Designing a nanobody against a DUF6950 domain-containing protein

The target is a DUF6950 domain-containing protein from unclassified Caudoviricetes, possibly one domain of it: MRIQNWPRVIADQIKEHSNIPFEWGKKDCCLAVADIVNLYAGFDIAEDFRGKYKTLLGSKRALKTYGQGDIKSTIDTMMTEIPVEEAGRGDLALVKTEAGESLAILFSTRAWAMGENGMVALTMDKVICTWRVE

The starting nanobody, numbered sequentially along its chain: EVQLQESGGGLVQAGGSLRLSCAASGRTDSIFEMGWFRQAPGKEREFVAEIIVDLGITYYADSVKGRFTISRDNAKNTVYLQMNSLKPEDTAVYYCAAFIADQHGRFYWGQGTQVTVSS

A model of the two together, with the target as the first chain:
Amino acid sequence: MRIQNWPRVIADQIKEHSNIPFEWGKKDCCLAVADIVNLYAGFDIAEDFRGKYKTLLGSKRALKTYGQGDIKSTIDTMMTEIPVEEAGRGDLALVKTEAGESLAILFSTRAWAMGENGMVALTMDKVICTWRVE
Amino acid sequence: EVQLQESGGGLVQAGGSLRLSCAASGRTDSIFEMGWFRQAPGKEREFVAEIIVDLGITYYADSVKGRFTISRDNAKNTVYLQMNSLKPEDTAVYYCAAFIADQHGRFYWGQGTQVTVSS
């Protein structure tokens, strides 16, 4: 369930993640977003993956071992997919980047995802699918 | 509780320049981003430019990249849109917008300022 001041939490976390370097298994495209969702909604979508990988290839193996083989199929077991046109601020997204698929948080008019040197804002045309964050 | 007031619109010939201003007042301490949208007659409102307030990161629509620049002054309560190399297709009402990270997480809009570019 979202906390009362969830928009402030997201805004503060985007700022706090503005200078954090990308690191597989710590603050990466999925774990950084999972950390933020846990703060404003109180559940950890990445719980089963923490401590299980340290590299890109390790993340792919972890998805097969502890998930459903890919990010979307794994999140689908935990959350309700909604139409992108119905998704709003604070909902979770899967986005396509040049480096591959990434999780993102919808906020303002953008999808916020973890880049090499901190969170970046992507346009909505990069959004593949969305899930409701309750 | 945030009010936005645009100014600087007007009539200009193609190739000319204009500078729009948007002053924010009221509860401005929670502004996450400010930006500009525009709406031509008979068309939907479209994104032009935005600035993420605390990060200083700017974004532009493809149609205005290289010609328009969004900036924010030292007061942090006013943003500007410098519009250079104006074209007739830039003719529109320009709206300032601010996204507020309060408990509601919503946008506030100004009343708009008309920009008309004649050939």

All structures here are computed models, and all binding outcomes are predictions rather than measurements.

In the first trial, does F32L+E33Y+Y59D in the binder increase predicted binding, decrease it or leave it unchanged? It decreases it. In the starting design, F32 in CDR1 packs against target A11, I14, F107 and W112, E33 hydrogen-bonds to target S108, and Y59 in CDR2 lies against target R110 and A121. The variant has no reliable pose, so the start remains the current lead. Losing two aromatic rings may be costly, but no edit is tested alone.

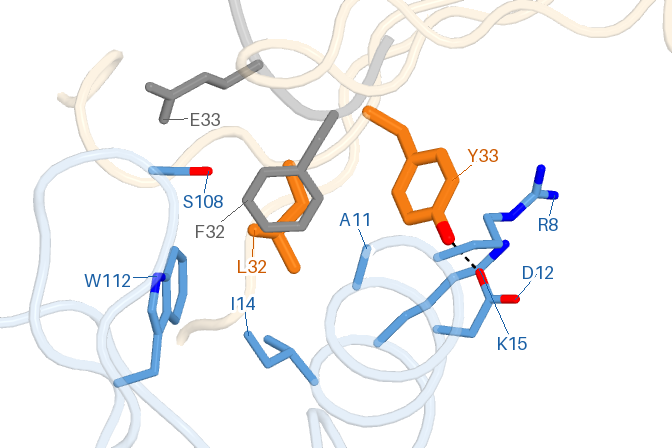
F32L and E33Y near target A11, I14, S108 and W112, with old side chains gray, new ones orange and target residues blue. Each close-up shows one of several predicted models, with close polar atoms joined by dashes; the text goes by what most predictions agree on, which may be fewer bonds.

What phrase describes the predicted effect of F99T+D102W? A large decline. Binder F99 in CDR3 rests against target R89, F107 and S108, while D102 only grazes target P7. The variant cannot be placed confidently, but a small threonine would plausibly leave the ring's space unfilled.

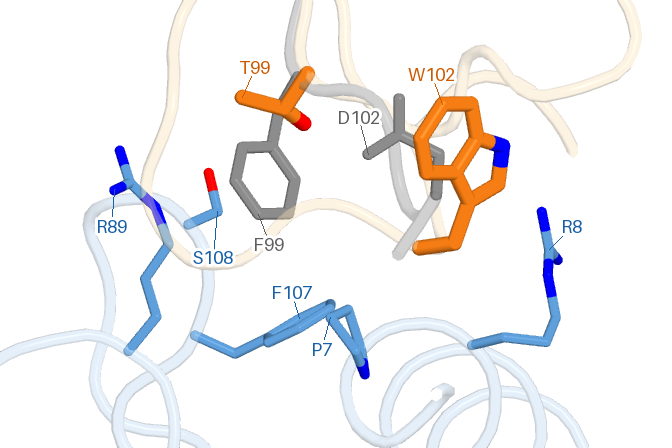
F99T and D102W laid onto the earlier pose, near target P7, R89, F107 and S108.

Does predicted binding go down after F99W+A101Y? Yes, it goes down. Both CDR3 side chains grow, including A101, which lightly touches target P7, R8, A11 and F107. Crowding is possible, though there is no dependable pose to show it.

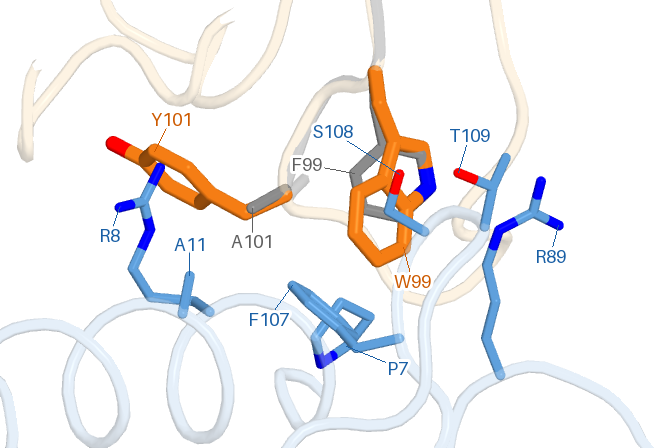
F99W and A101Y laid onto the earlier pose, near target P7, R8, R89 and F107.

What consequence does A101T+G105A have? Predicted binding becomes stronger, and this variant becomes the current lead. Binder T101 packs against target P7 and F107 and hydrogen-bonds to target R8, a double role suited to its methyl and hydroxyl groups. Binder A105 keeps glycine's backbone hydrogen bond to target R89 and adds packing on target W6 and P7. Elsewhere, the backbone of binder D29 gains a bond to target R8, while binder F107 loses its packing on target S108. Both small additions seem to fill available space.

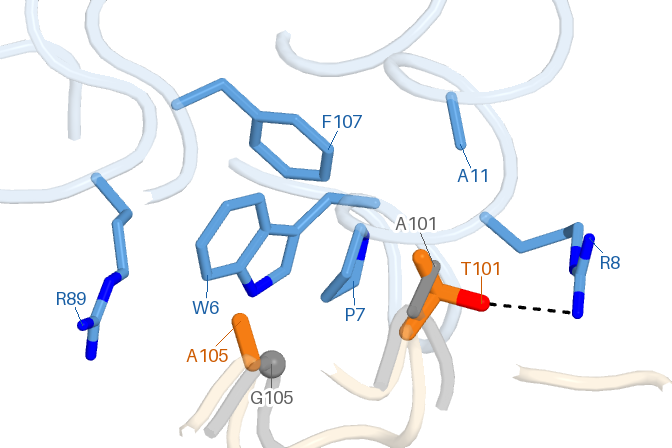
A101T and G105A near target W6, P7, R8, R89 and F107.

After E50T+F99Y, how well is the binder expected to bind? Probably less well than the current lead. In CDR2, E50's salt bridge to target R110 becomes a hydrogen bond from threonine. Binder Y99 keeps the ring's packing and adds a hydrogen bond to the backbone of target S108, but binder D29 loses its bond. The lost charge pair may outweigh the gain.

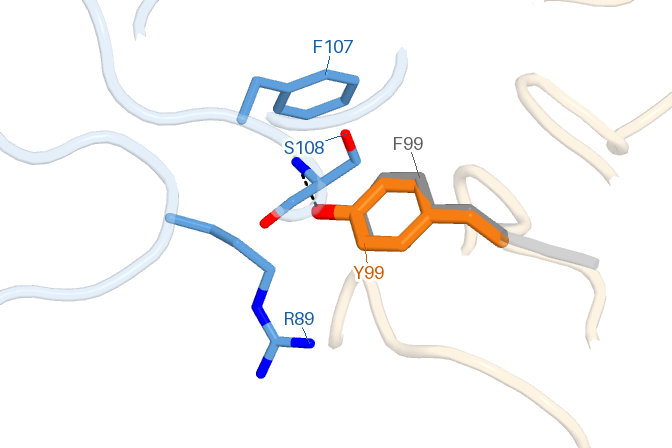
F99Y near target R89, F107 and S108.

Is the T101V+A105G variant predicted to be a stronger binder? No, a weaker one. Valine resembles threonine in shape and packs against target P7, A11 and F107, but has no hydroxyl to offer target R8. Glycine gives up the packing on target W6 and P7, and binder D29's bond goes too. Either edit could be responsible.

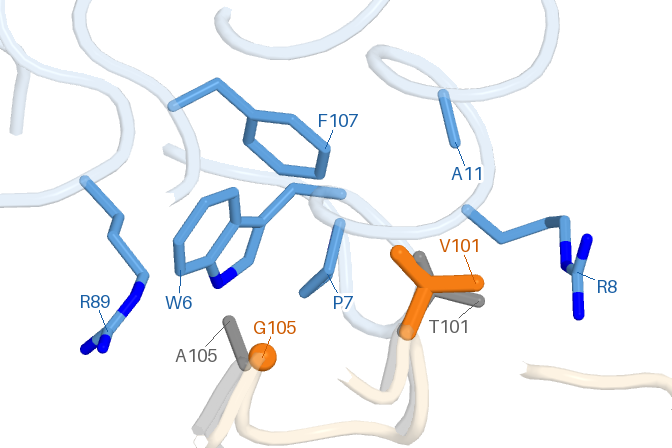
T101V and A105G near target W6, P7, R8 and F107.

Does F32V+A105T raise predicted binding, lower it or leave it alone? It lowers it greatly, and no reliable pose emerges. Valine is probably too short to cover the hydrophobic patch under binder F32, and branched threonine may fit poorly where alanine meets target W6 and P7.

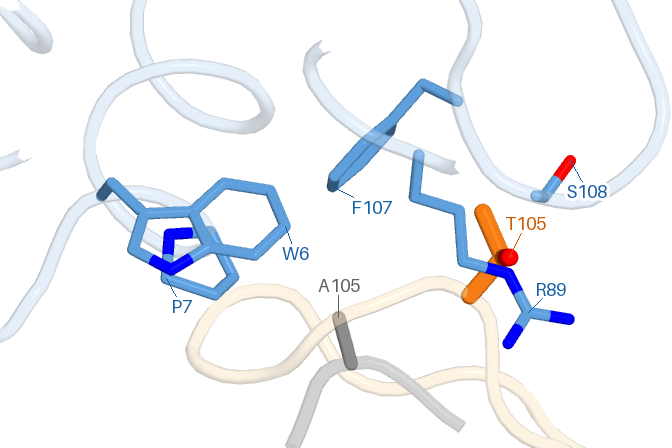
A105T laid onto the earlier pose, near target W6, P7 and R89.

What verdict sums up the prediction for F32W+D54E? Improvement, and this is now the current lead. Binder W32 keeps all of phenylalanine's partners and also reaches target K15. In CDR2, D54 paired only with target K15, whereas the longer E54 forms salt bridges with both R8 and K15. The extra reach of the two side chains appears to outweigh E54's closeness to the like-charged target D12 and the loss of binder D29's bond.

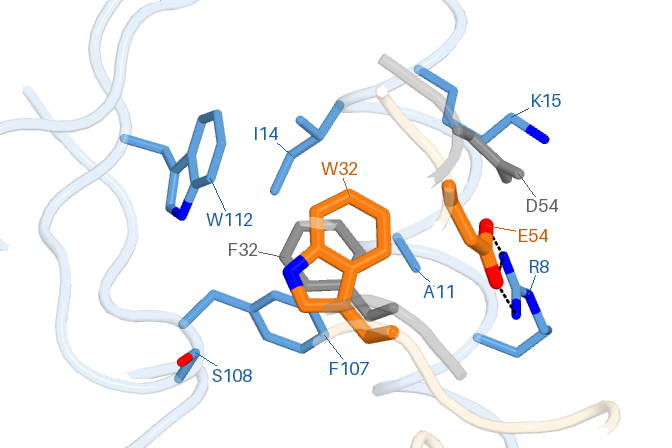
F32W and D54E near target R8, A11, I14, K15 and W112.

Does predicted binding fall with F99I+A105S? Yes, it falls steeply. Isoleucine replaces the flat ring against target R89, F107 and S108, and serine puts a hydroxyl where alanine packs on target W6, P7 and R89. Either could spoil the fit, but the pose is too uncertain to tell.

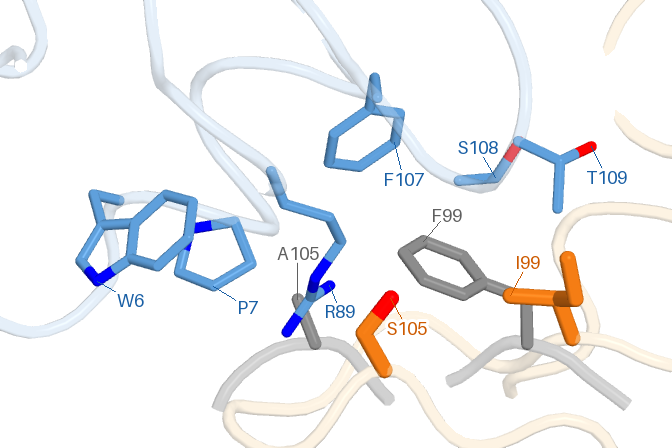
F99I and A105S near target W6, P7, R89 and F107.

What does E33N+I100V+Q103P do to binding? It is predicted to strengthen it, and the variant takes over as the current lead. Binder N33 keeps the hydrogen bond to target S108 without glutamate's charge. Position 100 has no steady contact before or after, and P103 brushes target Q4, W6 and P7 as glutamine did, plus N5. The backbone of binder H104 gains a hydrogen bond to target R89. Proline may steady CDR3 in a helpful shape, though the credit cannot be divided.

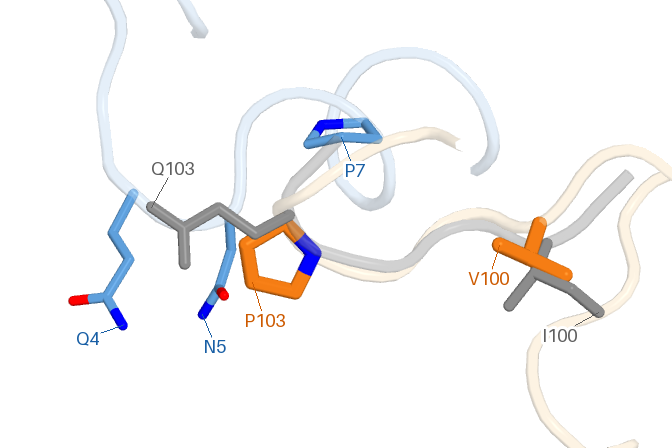
I100V and Q103P near target Q4, N5 and P7.

How well should the binder do after S30L+R106E? It is predicted to bind about as well as before, so the current lead stays. Binder S30 has no steady contact at this stage, and leucine only skims target R8. Position 106 hardly meets target R89 with either charge, which may be why the reversal brings no evident benefit.

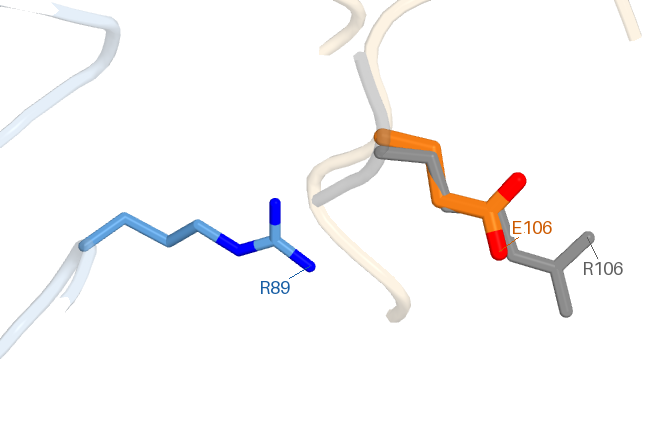
R106E near target R89.

Does H104Y+R106E make a stronger binder in the model? No, a weaker one. Binder position 104 loses its backbone bond to target R89, and neither new residue holds a steady contact. Since R106E was tolerated alongside S30L, tyrosine is the likelier cause, perhaps by shifting the loop's backbone.

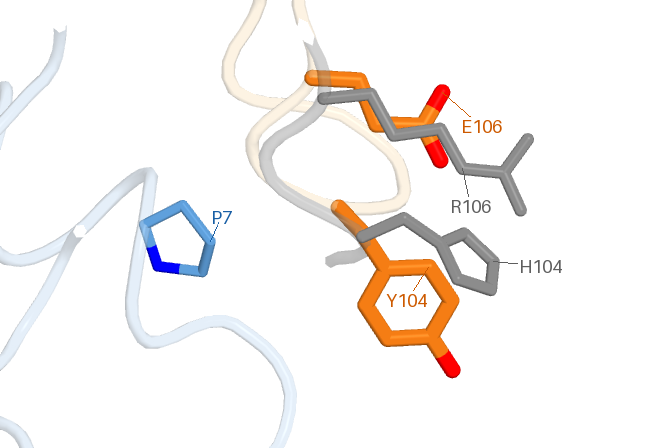
H104Y and R106E near target P7.

Is predicted binding increased, decreased or unchanged by W32F+T101A? Greatly decreased. Both edits restore starting residues. Binder F32 touches target S108 but no longer K15, and A101 keeps only target P7, losing target F107 and the hydrogen bond to R8. Binder H104's bond also disappears. This supports W32 and T101 as a pair, without separating them.

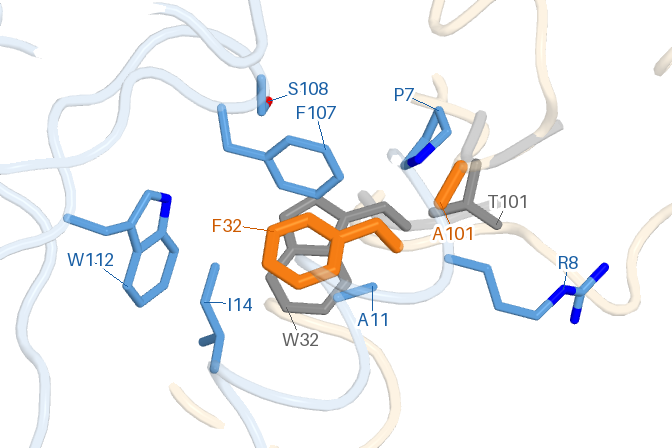
W32F and T101A near target P7, R8, I14, F107 and W112.

What is predicted for I57S+H104Y+R106E? Decline. Binder position 57 in CDR2 has no steady contact with either side chain, and E106 only grazes target R89. Binder Y104 again lacks the backbone bond to R89, adding to the case for histidine.

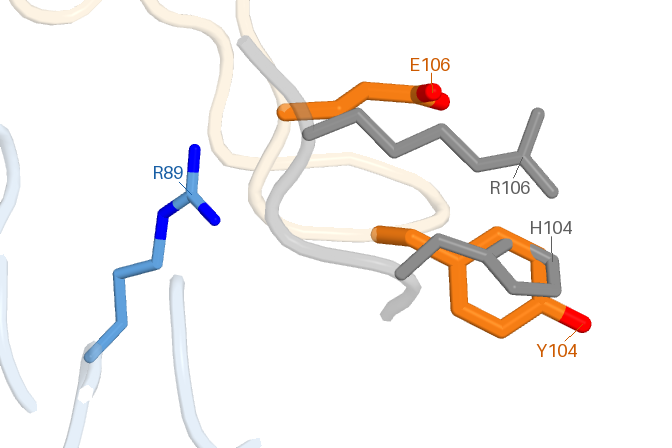
H104Y and R106E near target R89.

Does N33R+Y59A+F107W in the binder send predicted binding down? Yes, a long way, with no trustworthy pose. Arginine brings length and positive charge to the hydrogen-bonding site at target S108, alanine removes the ring against target R110 and A121, and tryptophan enlarges the one against target S108 and T109. Any of these could contribute.

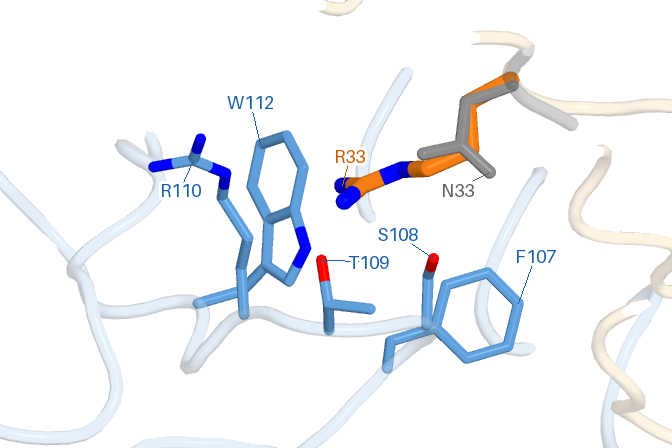
N33R laid onto the earlier pose, near target S108, T109, R110 and W112.

What follows from N33A+R106E? Predicted binding becomes much weaker. Alanine cannot make binder N33's hydrogen bond to target S108, and binder H104's bond is lost as well. Binder W32 gains packing on target S108, apparently too little to compensate. With E106 still marginal and tolerated earlier, N33A is the main suspect.

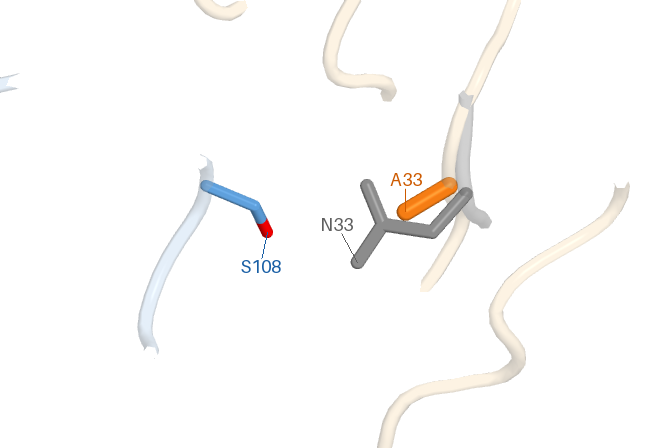
N33A near target S108.

The best design overall is the current lead, carrying F32W+E33N+D54E+I100V+A101T+Q103P+G105A. It is predicted to bind far better than the start, with moderate confidence in its modeled interface.

Its sequence is: EVQLQESGGGLVQAGGSLRLSCAASGRTDSIWNMGWFRQAPGKEREFVAEIIVELGITYYADSVKGRFTISRDNAKNTVYLQMNSLKPEDTAVYYCAAFVTDPHARFYWGQGTQVTVSS

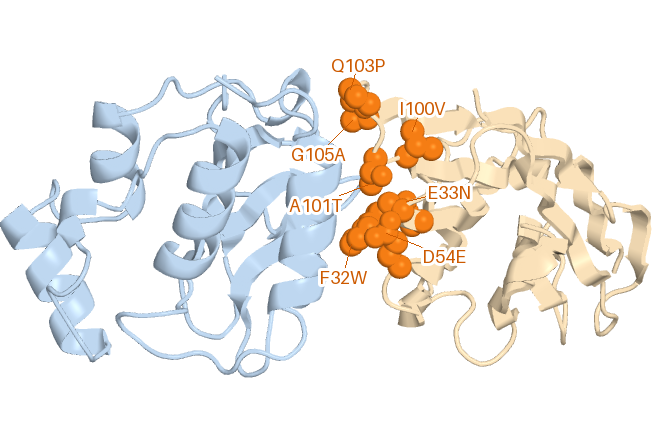
The final complex, with the target pale blue, the binder pale orange and side chains that differ from the start as orange spheres.

Against this target, the predictions favor aromatic packing supported by well-placed polar groups. The favored binder has tryptophan at 32 over target A11, I14, K15, F107 and W112, phenylalanine at 99 against target R89, F107 and S108, and tyrosine at 59 against target R110 and A121. Glutamates at binder 50 and 54 pair with target R110 and with R8 and K15, respectively, and asparagine at 33 hydrogen-bonds to target S108. In CDR3, small residues suit the surface around target P7, with threonine at 101 also bonding to target R8 and alanine at 105 packing on target W6. The backbones of binder H104 and A105 hold target R89.

The predictions disfavor variants that shrink the rings at binder 32 or 59, replace F99, remove the charge at 50 or the hydrogen-bonding group at 33 or 101, put tyrosine at 101 or 104, or move away from alanine at 105. Since every trial combines edits, these preferences for single positions remain inferences.